The starting design is a 63-residue minibinder that lays two helices across the strands of a single-stranded DNA-binding protein from Megasphaera.

Target: MNNVQLMGNLARDPKVSVTRTGKTLVRMTVACSETYKGRDGQAKEMTSFVPVTCWPPSSDLAQNFLKGDRVVVLGRFTTNSYEKDGTKRYYSEVTADYVGTVPKAAKAAAPGESFEDMGNAADDEEIPF

Starting binder: DDYRRFFRAFDKAWDLLSEAAARGKSVEEFRRILRDFARRNPYGEFAMANMLKRYRRLMALDQ

Co-folded model of the target and the binder:
């Protein structure tokens, strides 16, 4: 069984590829945050950036998503590899079977507190996609 | 710093895929585009293998 469920916020606008007949391929990066208790007893936050690829039909919806949208993804963990000069390099992602959005409580109307600003380990230069 | 160059090459290869798809390039035409890109970019070969696989699948859906 290969099954991944995740919920998070889009770190960037999705990258959308569209064919002549309107078929879409969507790449998105989902920021998944978890709260845990540090050694000092204080709440700490860790953010993971998960690359997600959406094929039709889920790409038809995902192409309309925007940075900061809260998304749910059900999919599969996919690993790709490439070997050159005896060195093997791996690239892993989630391939979406289902995507959806959920309402955000505080994002669109209140720019003073954005959950894009809430990660303690997040860095735009460290986002792989 | 190698991570940044790797992901820049991958991101550029995605842009090439998007352009080829919009123009209806064949899989063979896209393979030539990626080979050309790989010659000019130090991590282009890693990106090429991934993008060609995706393009084949995408074009199969477009038929």
């Amino acid at each position: 069984m290969n099954n991944v469920q995740l919920m998070g916020n889009l770190a960037r606008d999705p990258k959308v590829s569209v064919t002549r007949t309107g078929k879409t391929l969507v790449r998105m990066t989902v920021a998944c945050s978890e709260t845990y208790k540090g050694r000092d007893g204080q709440a700490k936050e860790m953010t993971s950036f998960v690359p997600v690829t959406c094929w039709p039909p889920s790409s038809d919806l995902a192409q309309n998503f925007l940075k900061g949208d809260r998304v749910v993804v059900l999919g599969r963990f996919t690993t790709n590899s490439y070997e050159k000069d005896g060195t093997k390099r791996y690239y892993s992602e989630v391939t979406a079977d289902y995507v959806g959005t959920v309402p955000k409580a505080a994002k669109a109307a209140a720019p003073g507190e954005s959950f894009e600003d809430m990660g303690n380990a997040a860095d735009d230069e460290e986002i792989p996609f | 710093d190698d991570y940044r160059r790797f992901f820049r090459a991958f991101d550029k290869a995605w842009d090439l895929l998007s352009e080829a798809a919009a123009r209806g390039k064949s899989v063979e035409e896209f393979r030539r585009i990626l080979r050309d890109f790989a010659r000019r970019n130090p991590y282009g070969e890693f990106a090429m293998a991934n993008m060609l696989k995706r393009y084949r699948r995408l074009m199969a859906l477009d038929q």

The binder's helix 1 runs along target K15, S17, L25 and R27, reaching Y91 and the tail residues P128 and F129. Helix 3 stretches from target Y82 past W55 to T19 and T21. All structures and outcomes here are computed rather than measured, with each effect judged by comparing predicted interfaces. Every trial modifies the current lead, the best design so far.

## Trial 1: D15 and R23

Binder D15 forms a salt bridge with target K15, while R23 grazes target R20. Do D15->G and R23->P do anything to predicted binding?

Prediction: Yes, they weaken it. The variant has no reliable placement on the target. Glycine removes the charge pair, and both new residues tend to destabilize helices, so either mutation could be responsible.

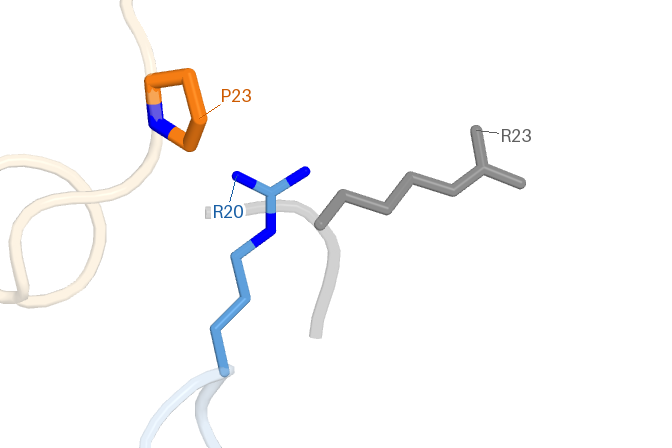
R23->P overlaid on the earlier pose near target R20, with the old side chain gray, the new one orange and target residues blue. These views use one predicted model apiece and draw its polar contacts as dashes; a bond that most other predictions lack is treated as absent in the text.

## Trial 2: F46

Binder F46 rests against target Y82 and R89. Would F46->A help or hurt the modelled interaction?

Prediction: Hurt. How this variant sits is uncertain. In the starting design, at least, the ring probably supplies useful packing that alanine cannot match.

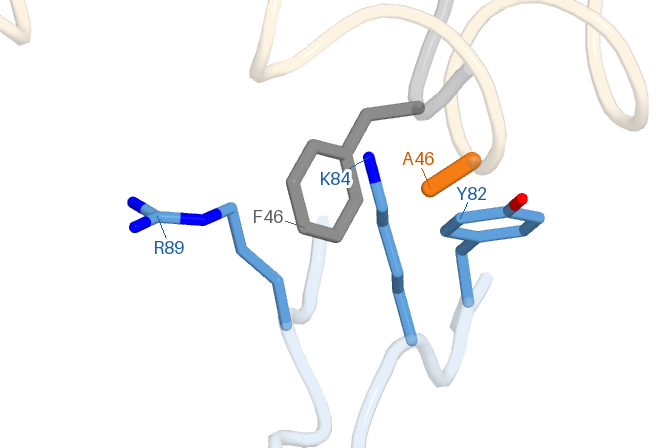
F46->A overlaid on the earlier pose, with target Y82, K84 and R89.

## Trial 3: N50 and R54

Binder N50 lightly touches target N80. Binder R54 hydrogen-bonds to target T53, lies against W55 and pairs with E93. Do N50->L and R54->Q reduce predicted affinity?

Prediction: Yes, they reduce it. No dependable pose emerges. Losing arginine's charge and reach is a plausible cause, though the leucine may contribute.

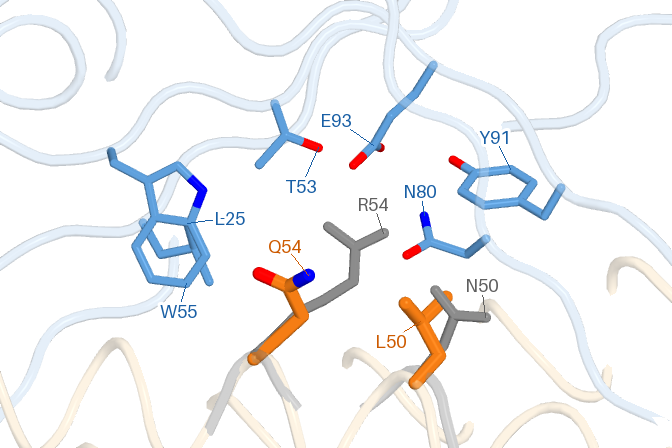
R54->Q and N50->L overlaid on the earlier pose, with target T53, W55, N80 and E93.

## Trial 4: R4, F46, R54 and L58

Binder R4 brushes target E125, F46 meets target Y82 and R89, R54 engages target T53, W55 and E93, and L58 nestles among target T19, L25 and W55. With R4->F, F46->A, R54->Q and L58->K, would the modelled complex be more or less stable?

Prediction: Less stable. The binder's position is unresolved. A lysine in leucine's largely nonpolar site looks costly, but its effect cannot be separated from the others.

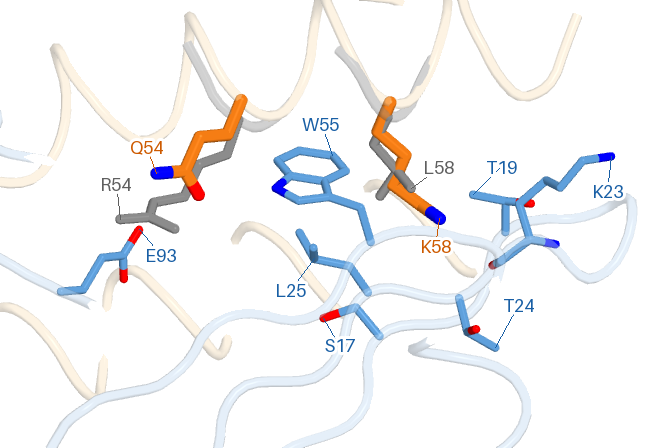
R54->Q and L58->K overlaid on the earlier pose, with target T19, L25, W55 and E93.

## Trial 5: W14

Binder W14 lies across target K15, L25 and R27. How is W14->Y expected to bind relative to the current lead?

Prediction: Likely worse, so the starting design stays. There is no trustworthy pose to inspect, but tyrosine's hydroxyl may suit this patch of leucine and long side-chain stems poorly.

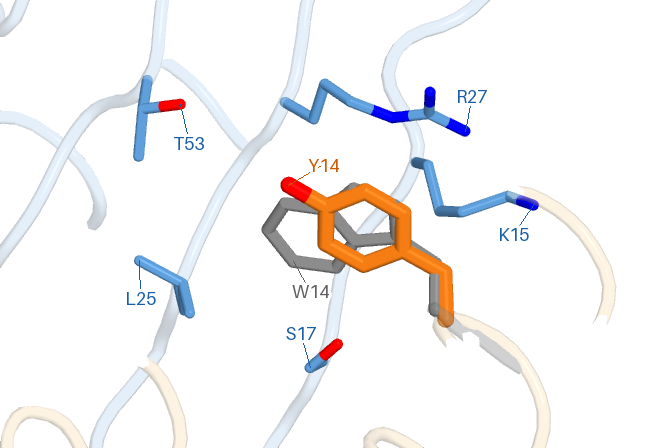
W14->Y overlaid on the earlier pose, with target K15, L25 and R27.

## Trial 6: F7

Binder F7 sits against target P128 and F129. Does F7->M change predicted binding at all?

Prediction: Yes, it strengthens it greatly, and this variant becomes the current lead. M7 keeps both tail contacts and adds target Y91, while binder Y3 picks up target P128. Flexible methionine may fit between strand and tail more easily than a rigid ring.

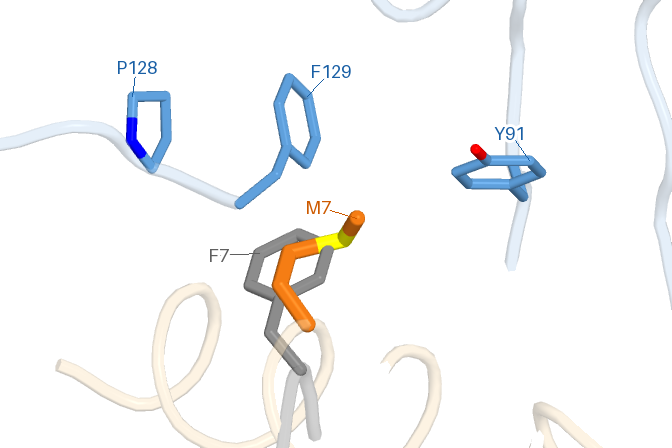
F7->M with target Y91, P128 and F129.

## Trial 7: F10, W14, S18 and F46

Binder F10 touches target Y91, W14 covers target K15, L25 and R27, S18 hydrogen-bonds to target S17, and F46 meets target Y82 and R89. Would F10->Y, W14->F, S18->A and F46->A help or hurt the modelled interaction?

Prediction: Help, and all four are carried forward. Y10 adds target R27, F14 adds target S17, and A18 and A46 still touch target S17 and Y82, respectively. Binder R4 replaces Y3 against target P128, while binder F6 gains packing with target Y91, and D11 with target K15.

Helix 1 may be seating better, though no single mutation can take the credit. F46->A hurts on its own in the starting design, so its cost is apparently outweighed or absent here.

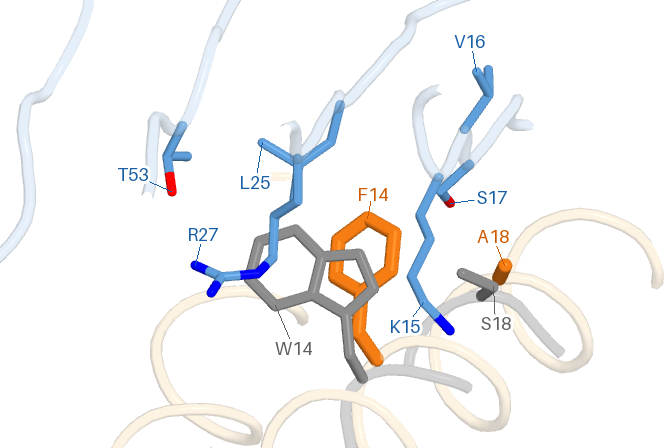
W14->F and S18->A with target K15, S17, L25 and R27.

## Trial 8: D11, A21, N50 and L58

Binder D11 pairs with target R27 and touches K15. Binder A21 meets target T19, N50 hydrogen-bonds to target Y91 and the S81 backbone, and L58 contacts target T19, L25 and W55. Do D11->A, A21->V, N50->I and L58->Y lower predicted affinity?

Prediction: Yes, sharply. The variant finds no convincing pose. It removes polar partners and adds bulk near target T19, and either could explain the drop.

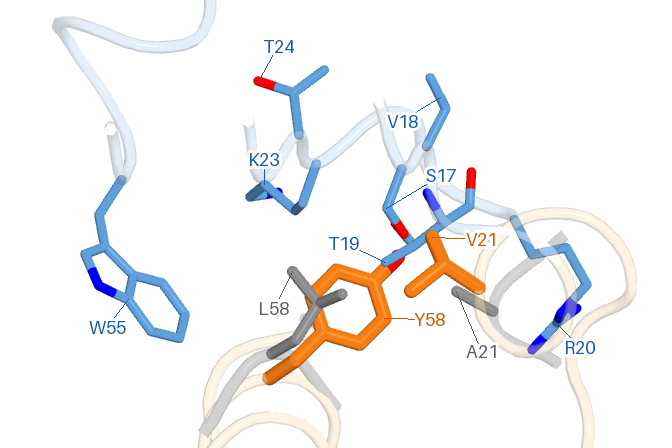
L58->Y and A21->V overlaid on the earlier pose, with target T19, K23 and W55.

## Trial 9: F14

Binder F14 spans target K15, S17, L25 and R27. Would F14->I make the modelled complex more or less stable?

Prediction: Much less stable. The new contacts are uncertain, but hydrophobicity alone seems insufficient. Isoleucine is shorter and branches close to the backbone, so it probably cannot cover this surface as a flat ring does.

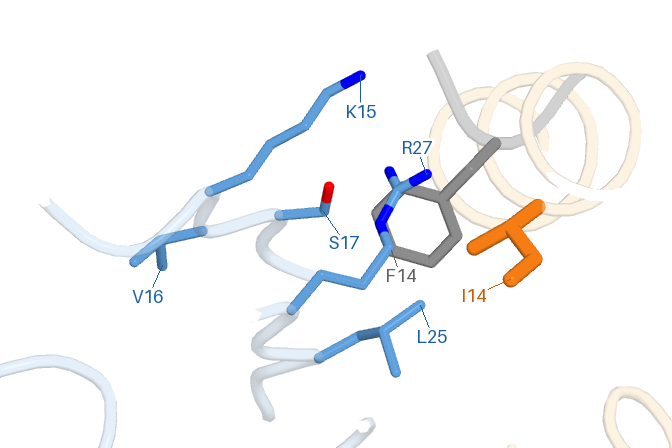
F14->I with target K15, S17, L25 and R27.

## Trial 10: F6, M7, F14 and R57

Binder F6 contacts target Y82 and Y91, M7 meets target Y91 and F129, F14 covers the patch around target L25, and R57 leans on target W55. What is the expected effect of F6->V, M7->Y, F14->L and R57->K?

Prediction: Binding is likely far weaker than the current lead's. No clear pose results. Losing the ring at position 14 echoes the previous trial, although the other mutations may share the blame.

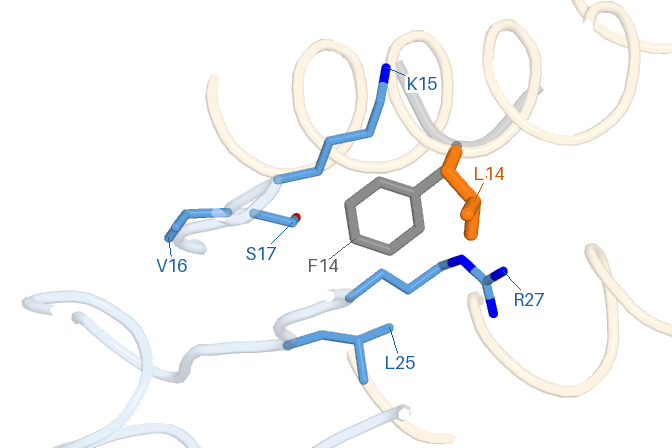
F14->L overlaid on the earlier pose, with target K15, S17, L25 and R27.

## Trial 11: R8 and A49

Binder R8 skims target I127 and P128, and binder A49 has no consistent target contact in the current lead. Do R8->H and A49->P do anything to predicted binding?

Prediction: Yes, they strengthen it, and both join the current lead. H8 only grazes target F129, P49 makes no lasting contact, and binder N50 loses its packing against target Y91. These contacts do not explain the gain.

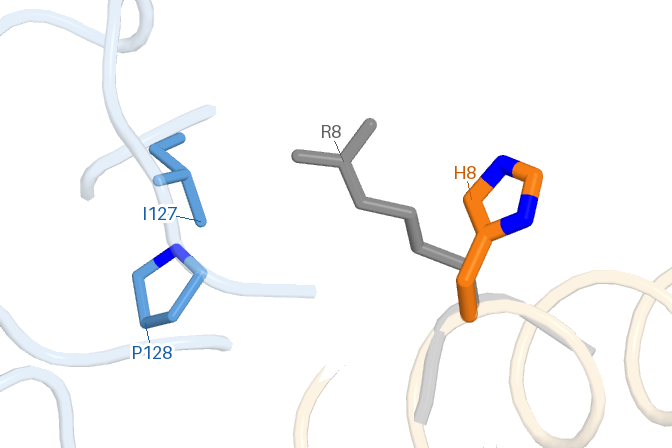
R8->H with target I127 and P128.

## Trial 12: L17

Binder L17 makes only glancing contact with target S17 and L25. Would L17->K help or hurt the modelled interaction?

Prediction: Hurt, badly. The binder cannot be placed with confidence. Leucine may support the binder's own core at the edge of the interface, where a partly buried charge would be expensive.

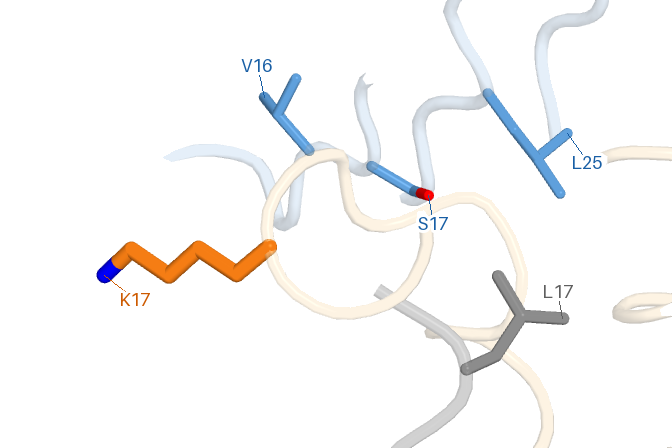
L17->K overlaid on the earlier pose, with target V16, S17 and L25.

## Trial 13: R4

Binder R4 rests on target P128 and hydrogen-bonds to its backbone. Does R4->M reduce predicted affinity?

Prediction: No, it stays about the same, and the current lead keeps R4. Methionine retains the packing without the hydrogen bond, and binder D11 loses its salt bridge to target R12. Neither polar link appears essential.

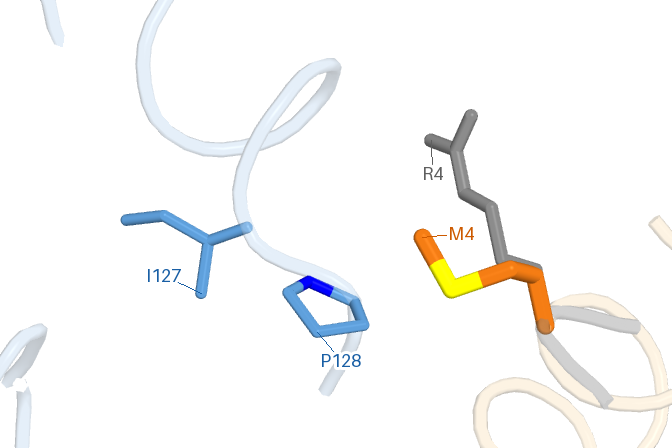
R4->M with target I127 and P128.

## Trial 14: D11 and L61

Binder D11 forms salt bridges with target R12 and R27 and touches K15, while binder L61 sits on target W55 and P56. With D11->Y and L61->I, would the modelled complex be more or less stable?

Prediction: Far less stable. No pose is well supported. Replacing a small acid between two arginines with a bulky neutral ring is a likely cause, though isoleucine may also fit poorly.

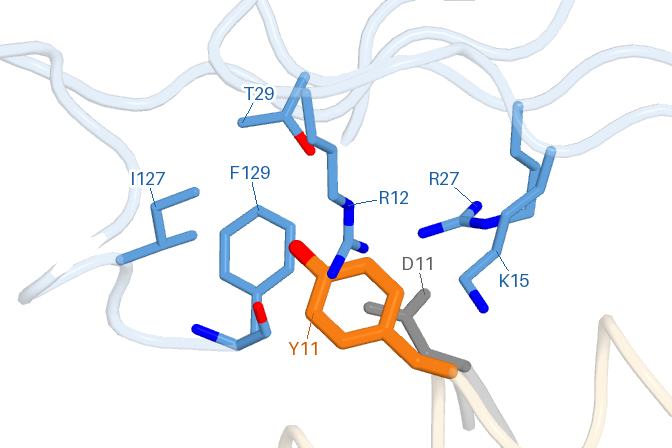
D11->Y overlaid on the earlier pose, with target R12, K15 and R27.

## Trial 15: A22

Binder A22 just reaches target V18 and R20. How is A22->R expected to compare with the current lead?

Prediction: Binding is likely comparable, and the mutation is not kept. Arginine makes the same faint contacts, suggesting that it points mostly into solvent. Binder Y10 loses its packing with target Y91 at no evident net cost.

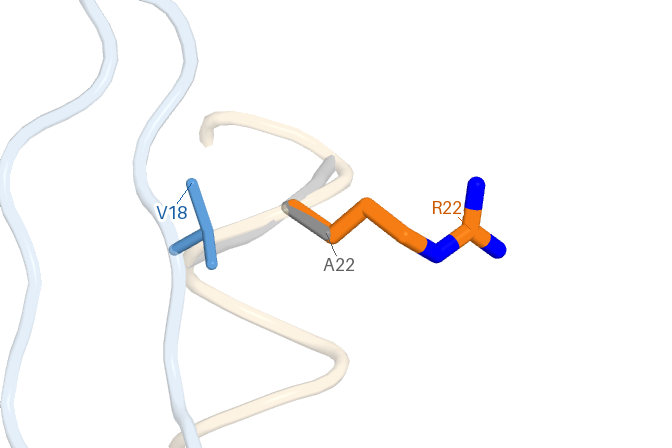
A22->R with target V18.

## Trial 16: D11 and R57

Binder D11 pairs with target R12 and R27 beside K15, and binder R57 lies along target W55. Do D11->Q and R57->F alter predicted binding?

Prediction: Yes, they weaken it severely. The resulting arrangement is uncertain. Glutamine can hydrogen-bond but lacks a negative charge, which may be what this basic patch needs. A contribution from R57->F cannot be excluded.

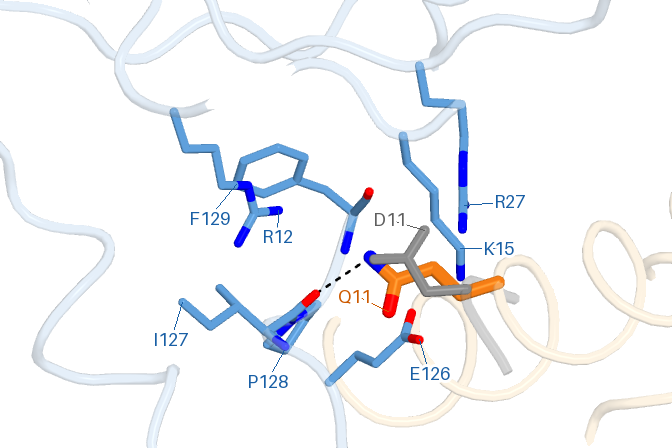
D11->Q with target R12, K15 and R27.

## Trial 17: A21

Binder A21 tucks against target T19. Would A21->Q help or hurt the modelled interaction?

Prediction: Hurt. Q21 still touches target T19, but binder M59 no longer does. Binder D15 gains packing with target K15, L61 reaches target K23, and D62 adds a hydrogen bond to the target R20 backbone. The longer side chain may nudge the helices into a poorer fit despite these additions.

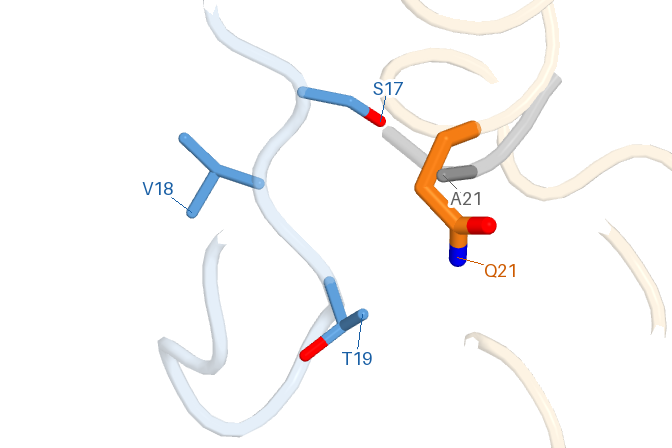
A21->Q with target S17, V18 and T19.

## Trial 18: D15

Binder D15 makes a salt bridge with target K15. Does D15->W reduce predicted affinity?

Prediction: Yes, by a wide margin. The variant has no dependable placement. Like glycine in trial 1, tryptophan removes the acid, suggesting that the charge pair matters, though bulk could add to the penalty.

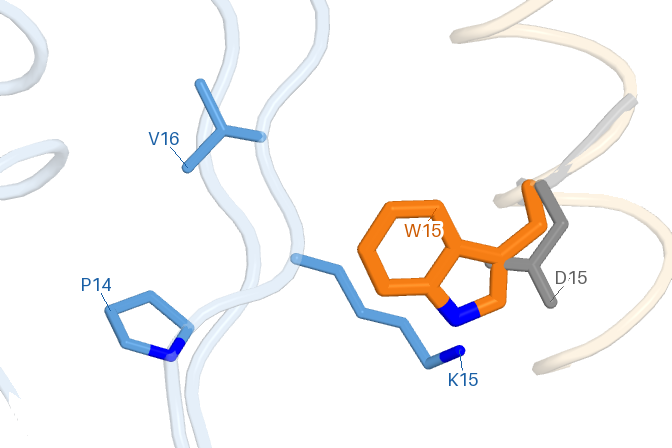
D15->W overlaid on the earlier pose, with target P14, K15 and V16.

## The top-ranked design

The best design overall comes from trial 11: DDYRRFMHAYDKAFDLLAEAAARGKSVEEFRRILRDFARRNPYGEAAMPNMLKRYRRLMALDQ

It carries F7->M, R8->H, F10->Y, W14->F, S18->A, F46->A and A49->P. It ranks far above the start, and its interface is predicted with confidence.

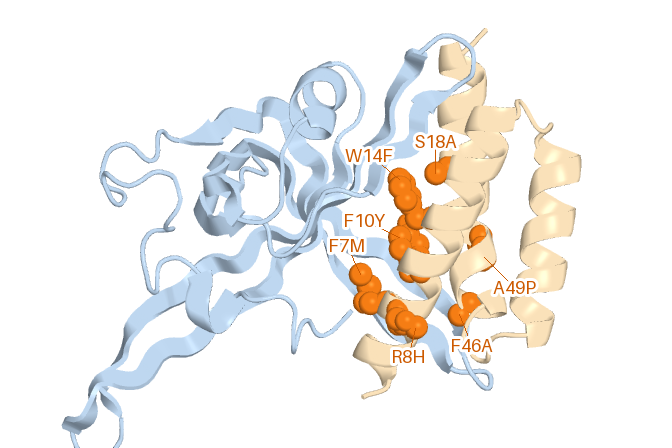
The whole final complex, with the target pale blue, the binder pale orange and side chains that differ from the start as orange spheres.

## What this target wants

On the binder's helix 1, the predictions favor flexible methionine at 7, finally seated against target P51 and F129, and phenylalanine at 14 across target K15, S17, L25 and R27. Aromatics at 6 and 10 meet target Y91, and small residues at 18 and 21 fit against target S17 and T19. Aspartates at 11 and 15 complement target R12, R27 and K15, although position 11 is only ever changed alongside others.

On helix 3, the favored design keeps N50 hydrogen-bonded to target N80 and Y91, R54 paired with target E93, and D62 bonded to target T19 and T21. Binder R57, L58 and L61 gather around target W55. None of these positions is tested alone.

Binder positions 4 and 22 look more forgiving. The predictions argue against removing the acids at 11 and 15, placing lysine at 17, lengthening 21 to glutamine, or giving 14 a hydroxyl-bearing ring or a branched aliphatic side chain.